Biochemist: The target is a putative pre-16S rRNA nuclease from a Marinimicrobia bacterium: MGRLLGIDYGEKRVGVAISDPTGTIASALDTILFKSKEDLFQQLKKRIALEDIAGVVVGMPFGMKGQVTAQTETVQKFISELRSQLSVSVNSADERLSSVEAGRVLREQGHQPSRNKAMVDSTAAAIILQSYLDGKKL

The starting nanobody, numbered sequentially along its chain, is: QVQLVESGGGLVQPGGSLRLSCAASGFTFSRFDMNWYRQVPGQGLEWVTSILVSGLIFYADSVKGRFTVSRDNPKSTVSLQMNSLKPEDTGVYYCMALRISPGLVLHWGQGTQVTVSS

Predicted structure:
Amino acid sequence: MGRLLGIDYGEKRVGVAISDPTGTIASALDTILFKSKEDLFQQLKKRIALEDIAGVVVGMPFGMKGQVTAQTETVQKFISELRSQLSVSVNSADERLSSVEAGRVLREQGHQPSRNKAMVDSTAAAIILQSYLDGKKL
Amino acid sequence: QVQLVESGGGLVQPGGSLRLSCAASGFTFSRFDMNWYRQVPGQGLEWVTSILVSGLIFYADSVKGRFTVSRDNPKSTVSLQMNSLKPEDTGVYYCMALRISPGLVLHWGQGTQVTVSS
């Protein structure tokens, strides 16, 4: 399986995670700030080439009952556009509780999630990616 | 009990160097990705660098070429060599241990102050 990149897509920021080369363990990295989708695609292409990424996993923000929301549609459109831009696979994974879980862990450590937005975003991306990797092992 | 203890902070002049160390205990250090974050006055927490279980290393653009992270799994330590320091590097530096699986585990240190000032 090659190295995968995990993405928690947002309006102005993307949380980023990366897997090991065997596609087993996800690690949180950083947050990409961007001014436009074109800027984001350029930054992602650069990251993919630099780290020899074999595929991308994007978190899908379904509603709490699994329903499609406006945010879900926004991310579906983003994934479609990303597939047209990249030569590597683009898959999705359910992200309903990933940001909540990251925020909960940070609050338990005494840190405020609003002060740690970059950390929350990258940790959420790692949770998303790890969930995808664990599902592929089954 | 889990502990992460940072040391090596202090006051340094612009252009100077400091070496931070983070000593870990109470968990299996070699299974955790290790990270450095900094709290800059008046700003949020900023990611500085990560050194993964695999040995893969990443840096924030603002510190590339000036900072070098390393880890010593037998000694359960992670270090941050900071060269060519700038006033903008002033802040409280935290080490953080992260294991996403099995089960999400995240540990923070208490922080060490770095002040870059003439």

Structural biologist: Every structure and binding outcome here comes from prediction, and nothing is measured.

Biochemist: The first round puts L52E+L104A into the nanobody's CDR2 and CDR3. What happens?

Structural biologist: The pair is predicted to diminish binding. Neither the starting design nor the variant docks reliably, so contacts cannot say why.

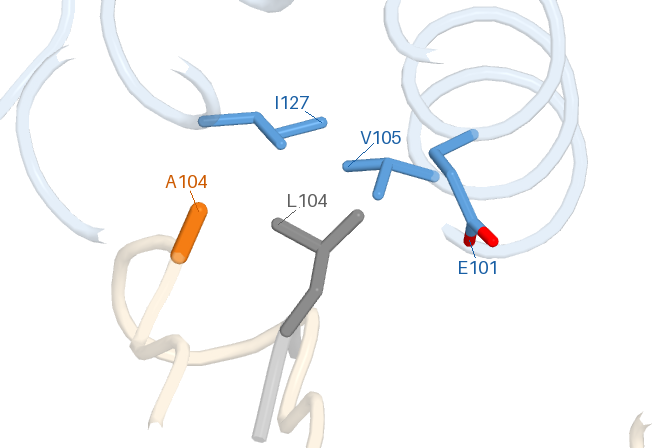
L104A near target Glu101, Val105 and Ile127, with the old side chain gray, the new one orange and target residues blue. Dashes in these pictures mark polar contacts in a single prediction; a bond that most other predictions lack is treated as absent in the text.

Biochemist: What about L56V+L98M+S101P?

Structural biologist: The modelled interaction gets weaker. These CDR2 and CDR3 mutations leave the placement uncertain, and none can be singled out.

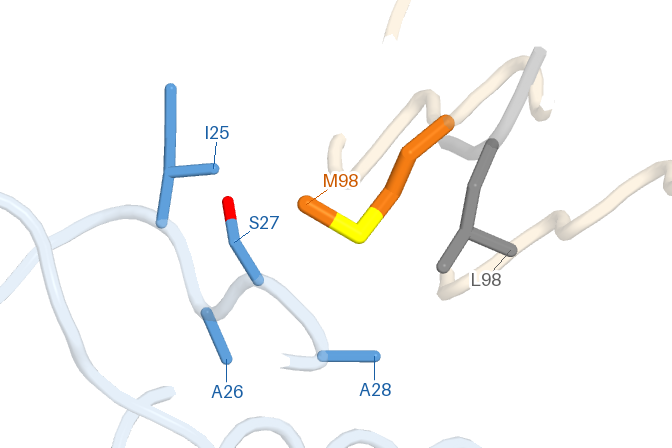
L98M beside target Ile25, Ala26, Ser27 and Ala28.

Biochemist: And D33S+L56I?

Structural biologist: Predicted binding diminishes. CDR1 loses a charge and CDR2 swaps leucine for its isomer, but there is no dependable interface to interpret.

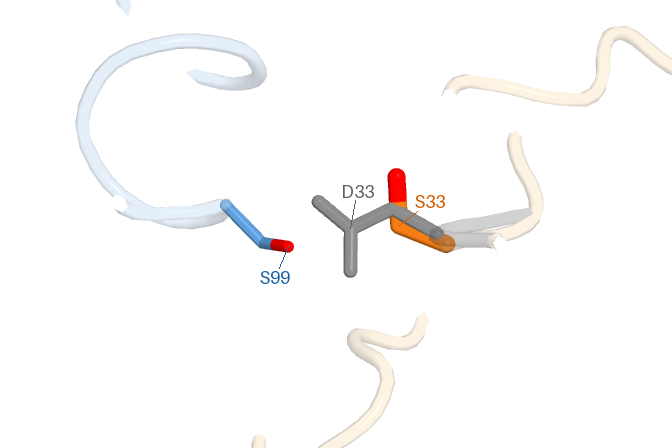
D33S near target Ser99, with the parent overlaid on the variant's pose.

Biochemist: How does L52N+F58R+L106W fare?

Structural biologist: The modelled interaction is about unchanged. With both complexes uncertain, that says little about these positions, and the starting design remains the parent.

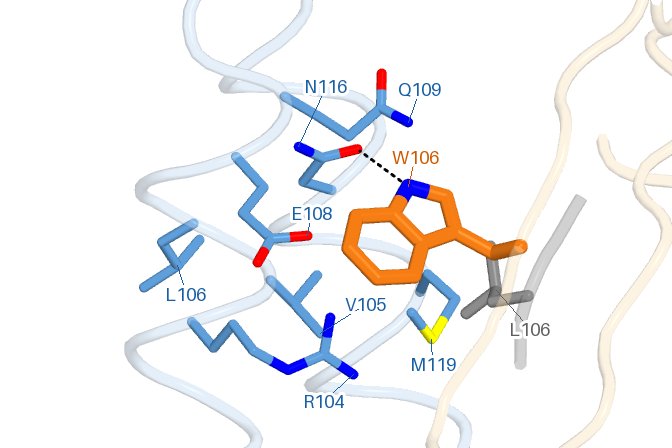
L106W near target Val105, Leu106, Gln109 and Met119.

Biochemist: What does I100V do in CDR3?

Structural biologist: It is predicted to boost binding, and this becomes the parent. A well-defined complex appears, with Val100 resting against Ala126, Ile127 and Gln130 on a target helix. A branched hydrophobic side chain suits that largely nonpolar patch, though why losing a methyl group helps is unclear.

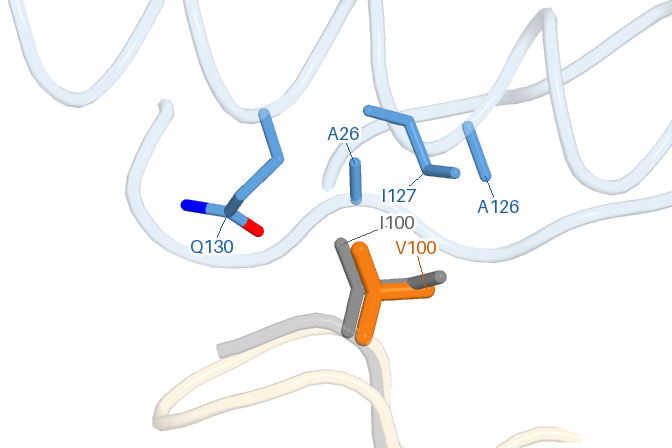
I100V with target Ala26, Ala126, Ile127 and Gln130.

Biochemist: Next is D33T, in CDR1.

Structural biologist: The modelled interaction gets much weaker. The parent's Asp33 hydrogen-bonds to Ser27 on a target strand, while the variant has no trustworthy placement. Threonine can also form hydrogen bonds, but apparently cannot stand in for aspartate in this parent.

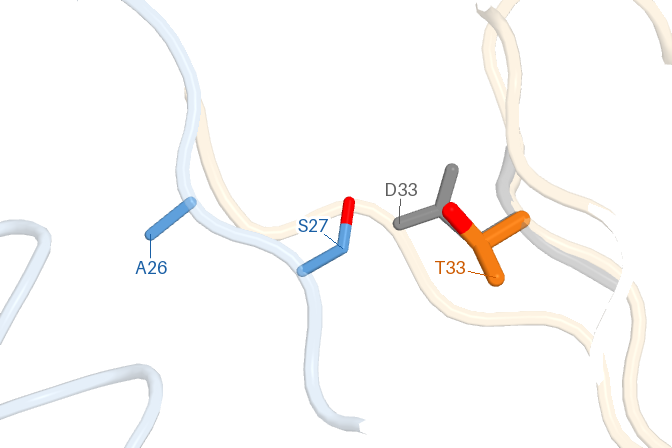
D33T overlaid on the parent's pose, near target Ala26 and Ser27.

Biochemist: And L98F in CDR3?

Structural biologist: That is predicted to diminish binding. Leu98 only grazes target Ala28, and with phenylalanine the docking becomes uncertain, so the contacts offer no explanation.

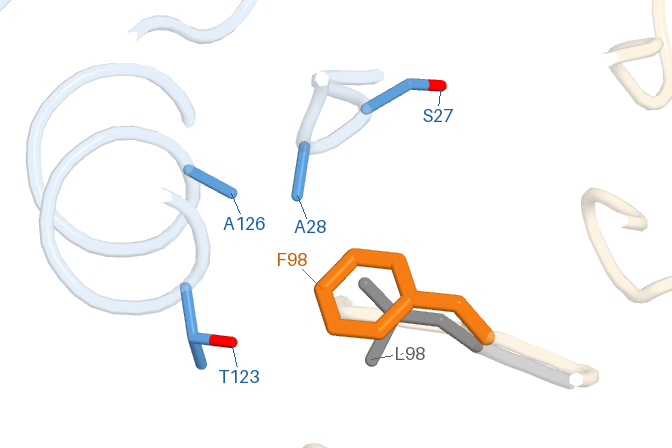
L98F with target Ser27, Ala28, Thr123 and Ala126.

Biochemist: What comes of F58S+L106H?

Structural biologist: Predicted binding diminishes sharply, and the defined complex disappears. In the parent, Phe58 lies against target Ile18, Leu29 and Glu51, while the nanobody's Leu106 meets the target's own Leu106 and makes a backbone hydrogen bond with target Gln109. Both replacements are more polar, so either could cost hydrophobic contact.

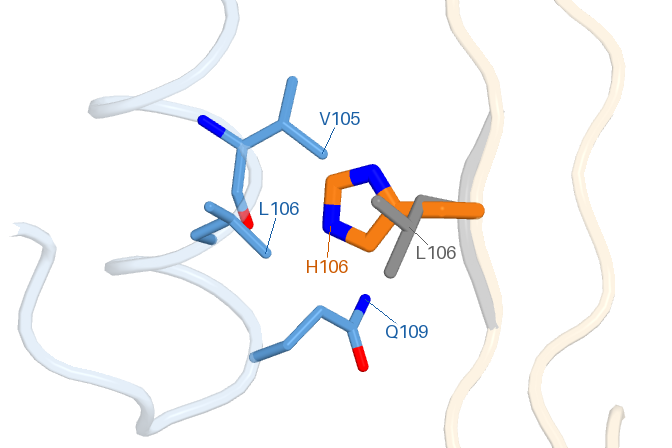
L106H overlaid on the parent's pose, near target Val105, Leu106 and Gln109.

Biochemist: How about L56R+F58Y+V100P?

Structural biologist: The modelled interaction is far weaker, with no reliable placement. Leu56 touches target Arg3, which might repel an arginine. Tyrosine brings a hydroxyl to Phe58's largely hydrophobic site, and proline constrains CDR3 where Val100 meets the helix. Any of them could be responsible.

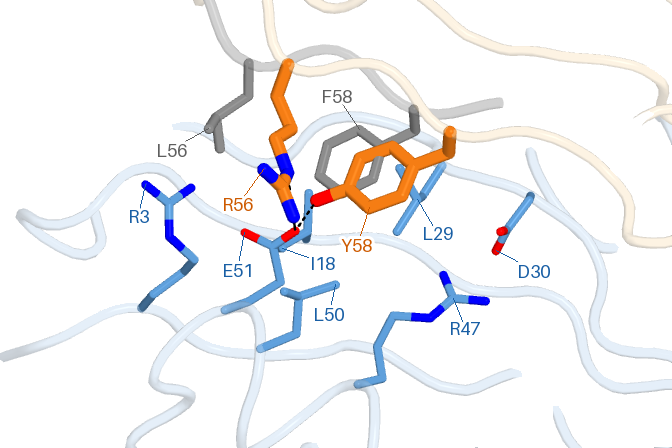
F58Y and L56R near target Arg3, Ile18, Leu29 and Glu51.

Biochemist: Then comes S54E+L56H+L98F.

Structural biologist: This is predicted to boost binding greatly, and all three carry forward. In CDR2, Ser54 has no consistent partner, whereas Glu54 forms a salt bridge with target Arg3. His56 keeps leucine's contact with Arg3 and adds a hydrogen bond to target Glu51. Phe98 replaces a glancing contact with a broad one across target Ser27, Ala28, Thr123 and Ala126, and Val100 also reaches target Ile25 and Ala26. Since L98F alone is unfavorable, the CDR2 mutations may help seat the ring, but their shares cannot be separated.

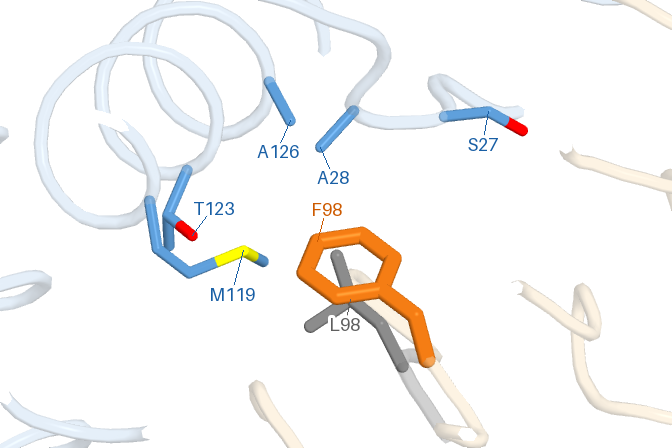
L98F among target Ser27, Ala28, Met119, Thr123 and Ala126.

Biochemist: What does D33T+V100I do to this parent?

Structural biologist: The modelled interaction gets stronger, making this the new parent. Thr33 keeps the hydrogen bond to target Ser27 and also nestles against it. Ile100 retains valine's contacts except target Ile25. Elsewhere, the nanobody's Leu45 gains target Arg115 and Ala118, and Glu54 gains target Asp20, while Leu52 leaves target Ser27 and Ser101 leaves target Gln130. Neither mutation can take sole credit, but the contrast with earlier rounds suggests that their effects depend on the surrounding sequence.

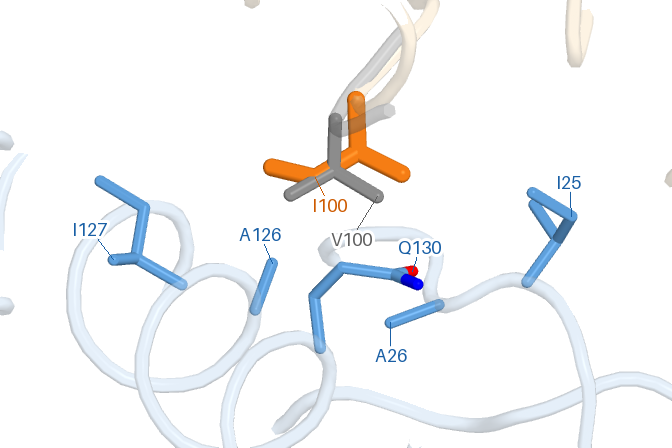
V100I with target Ile25, Ala26, Ala126, Ile127 and Gln130.

Biochemist: And I100T?

Structural biologist: It is predicted to diminish binding greatly. Thr100 gains hydrogen bonds to target Gln130 and the backbone of Ala26, but loses target Ile127. The recent contacts of Leu45 and Glu54 also go, although Ser101 and Leu106 gain some. The new hydrogen bonds probably fail to repay the lost hydrophobic burial.

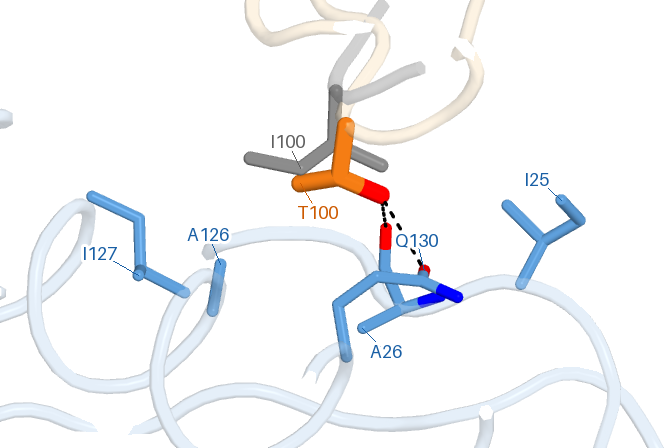
I100T with target Ile25, Ala26, Ala126, Ile127 and Gln130.

Biochemist: What happens with H56G in CDR2?

Structural biologist: Predicted binding gets a boost, and Gly56 joins the parent. The hydrogen bond to target Glu51 goes, and only a faint touch on target Arg3 remains. However, Leu52 regains target Ser27 and Ile100 reaches target Ile25. Glycine may let the loop settle more closely, and histidine's bond appears dispensable.

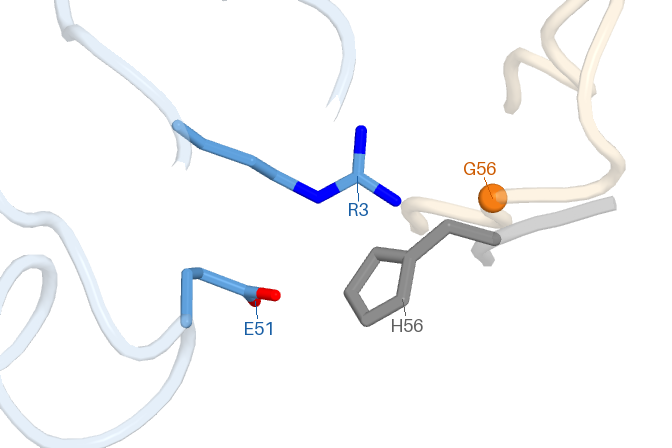
H56G near target Arg3 and Glu51.

Biochemist: Next, F98Y+I100D+S101K.

Structural biologist: The modelled interaction weakens dramatically, and docking becomes uncertain. Phe98 and Ile100 both span the target's strand and helix, while Ser101 just brushes target Ile25. Burying aspartate at position 100 is plausibly costly, as threonine's result suggests, but the other mutations may contribute.

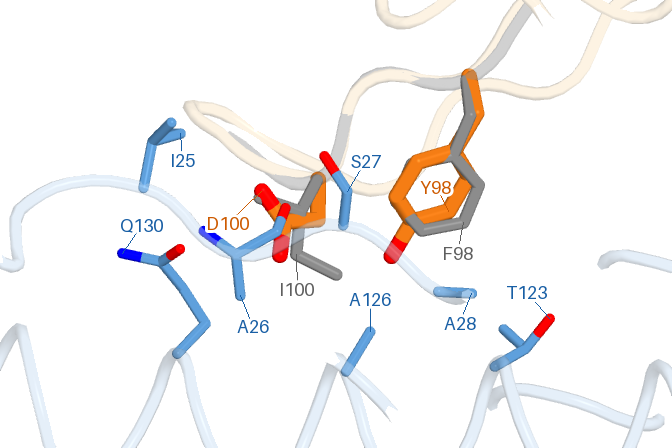
F98Y and I100D overlaid on the parent's pose, near target Ile25, Ala26, Ala28, Ala126 and Gln130.

Biochemist: What about L104H in CDR3?

Structural biologist: A large drop in binding is predicted. Leu104 sits against target Val105 and Thr123, both on helices, and the variant has no dependable placement. Their methyl groups probably suit an aliphatic partner better than a polar ring.

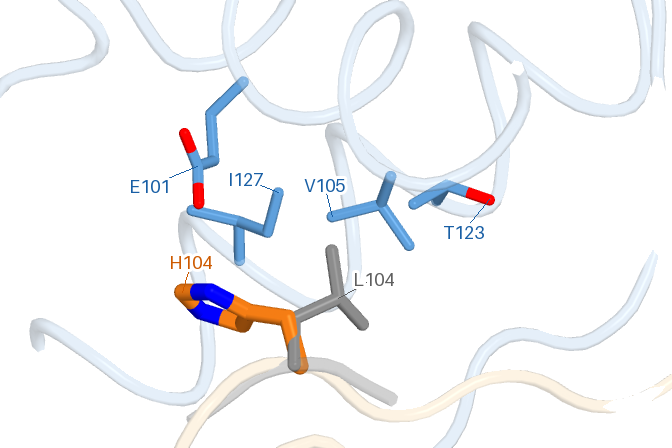
L104H near target Glu101, Val105, Thr123 and Ile127.

Biochemist: And L52G+S101G+H107A?

Structural biologist: The modelled interaction becomes much weaker and loses its defined geometry. Leu52 lies against target Ser27, whereas Ser101 and His107 only skim target Ile25 and Gln109, respectively. Lost contact or looser loops could explain it.

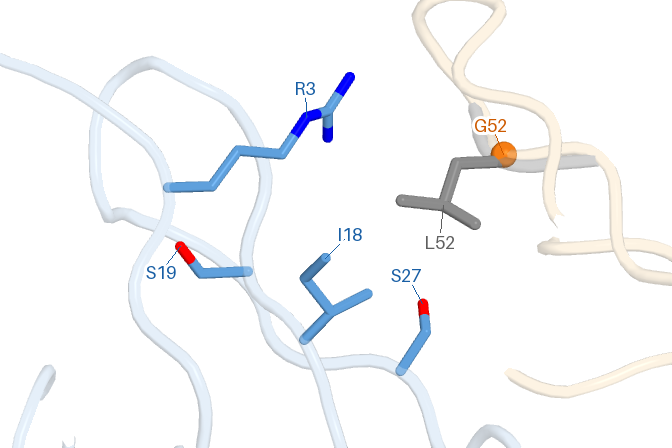
L52G overlaid on the parent's pose, near target Arg3, Ile18, Ser19 and Ser27.

Biochemist: How does T33M+L52F+L104Y fare?

Structural biologist: It is predicted to diminish binding severely, leaving the docking unresolved. Methionine lacks the hydroxyl Thr33 can offer target Ser27, and aromatic rings may crowd the sites where Leu52 meets that serine and Leu104 meets target Val105 and Thr123. No single mutation can be blamed.

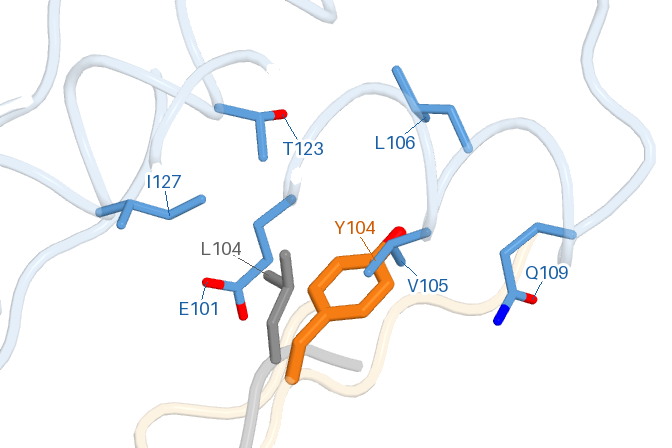
L104Y overlaid on the parent's pose, near target Val105, Gln109, Thr123 and Ile127.

Biochemist: What does F58K do in CDR2?

Structural biologist: The modelled interaction gets far weaker, with no reliable complex. Phe58 covers target Arg3, Ile18, Leu29 and Glu51. Lysine could in principle pair with the glutamate, but it probably covers the hydrophobic residues poorly and may be repelled by the arginine.

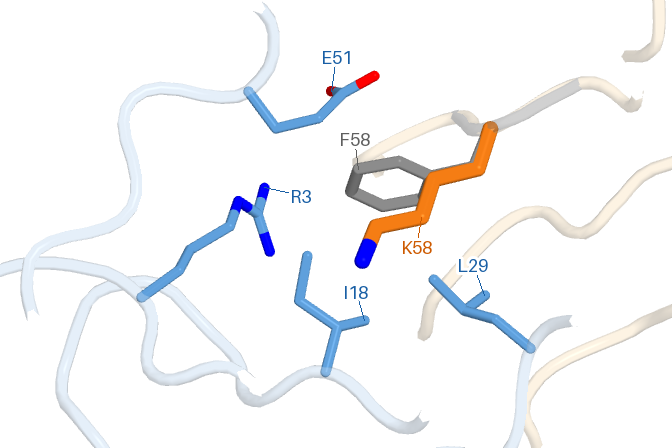
F58K overlaid on the parent's pose, near target Arg3, Ile18, Leu29 and Glu51.

Biochemist: Which design comes out best overall?

Structural biologist: The parent from the H56G round, predicted to bind far more strongly than the start. It carries D33T+S54E+L56G+L98F, with isoleucine restored at position 100: QVQLVESGGGLVQPGGSLRLSCAASGFTFSRFTMNWYRQVPGQGLEWVTSILVEGGIFYADSVKGRFTVSRDNPKSTVSLQMNSLKPEDTGVYYCMAFRISPGLVLHWGQGTQVTVSS

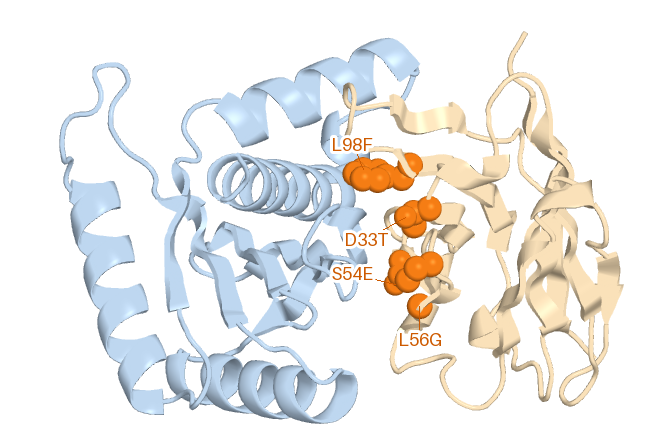
The whole final complex, with the target pale blue, the nanobody pale orange and side chains that differ from the start as orange spheres.

Biochemist: So what does this target want from a binder?

Structural biologist: The predictions favor a hydrophobic CDR3: Phe98 and Ile100 bridging the target's Ala26 to Ala28 strand and the helix bearing Ala126, Leu104 against target Val105 and Thr123, and Leu106 against its namesake. They also favor Phe58 over target Ile18 and Leu29, an acidic Glu54 facing target Arg3, glycine at 56, and Thr33 and Leu52 at target Ser27. Framework residues complete the modelled interface, with Trp47 on target Leu29 and Asp30, Tyr37 and Trp108 on target Met119, and Trp108 hydrogen-bonding to target His111.

The predictions argue against polar or charged replacements at nanobody positions 58, 100 and 104, even where a hydrogen bond is on offer. Thr33 and Phe98 are favored only in combination with other mutations, so neither should be assumed to help alone.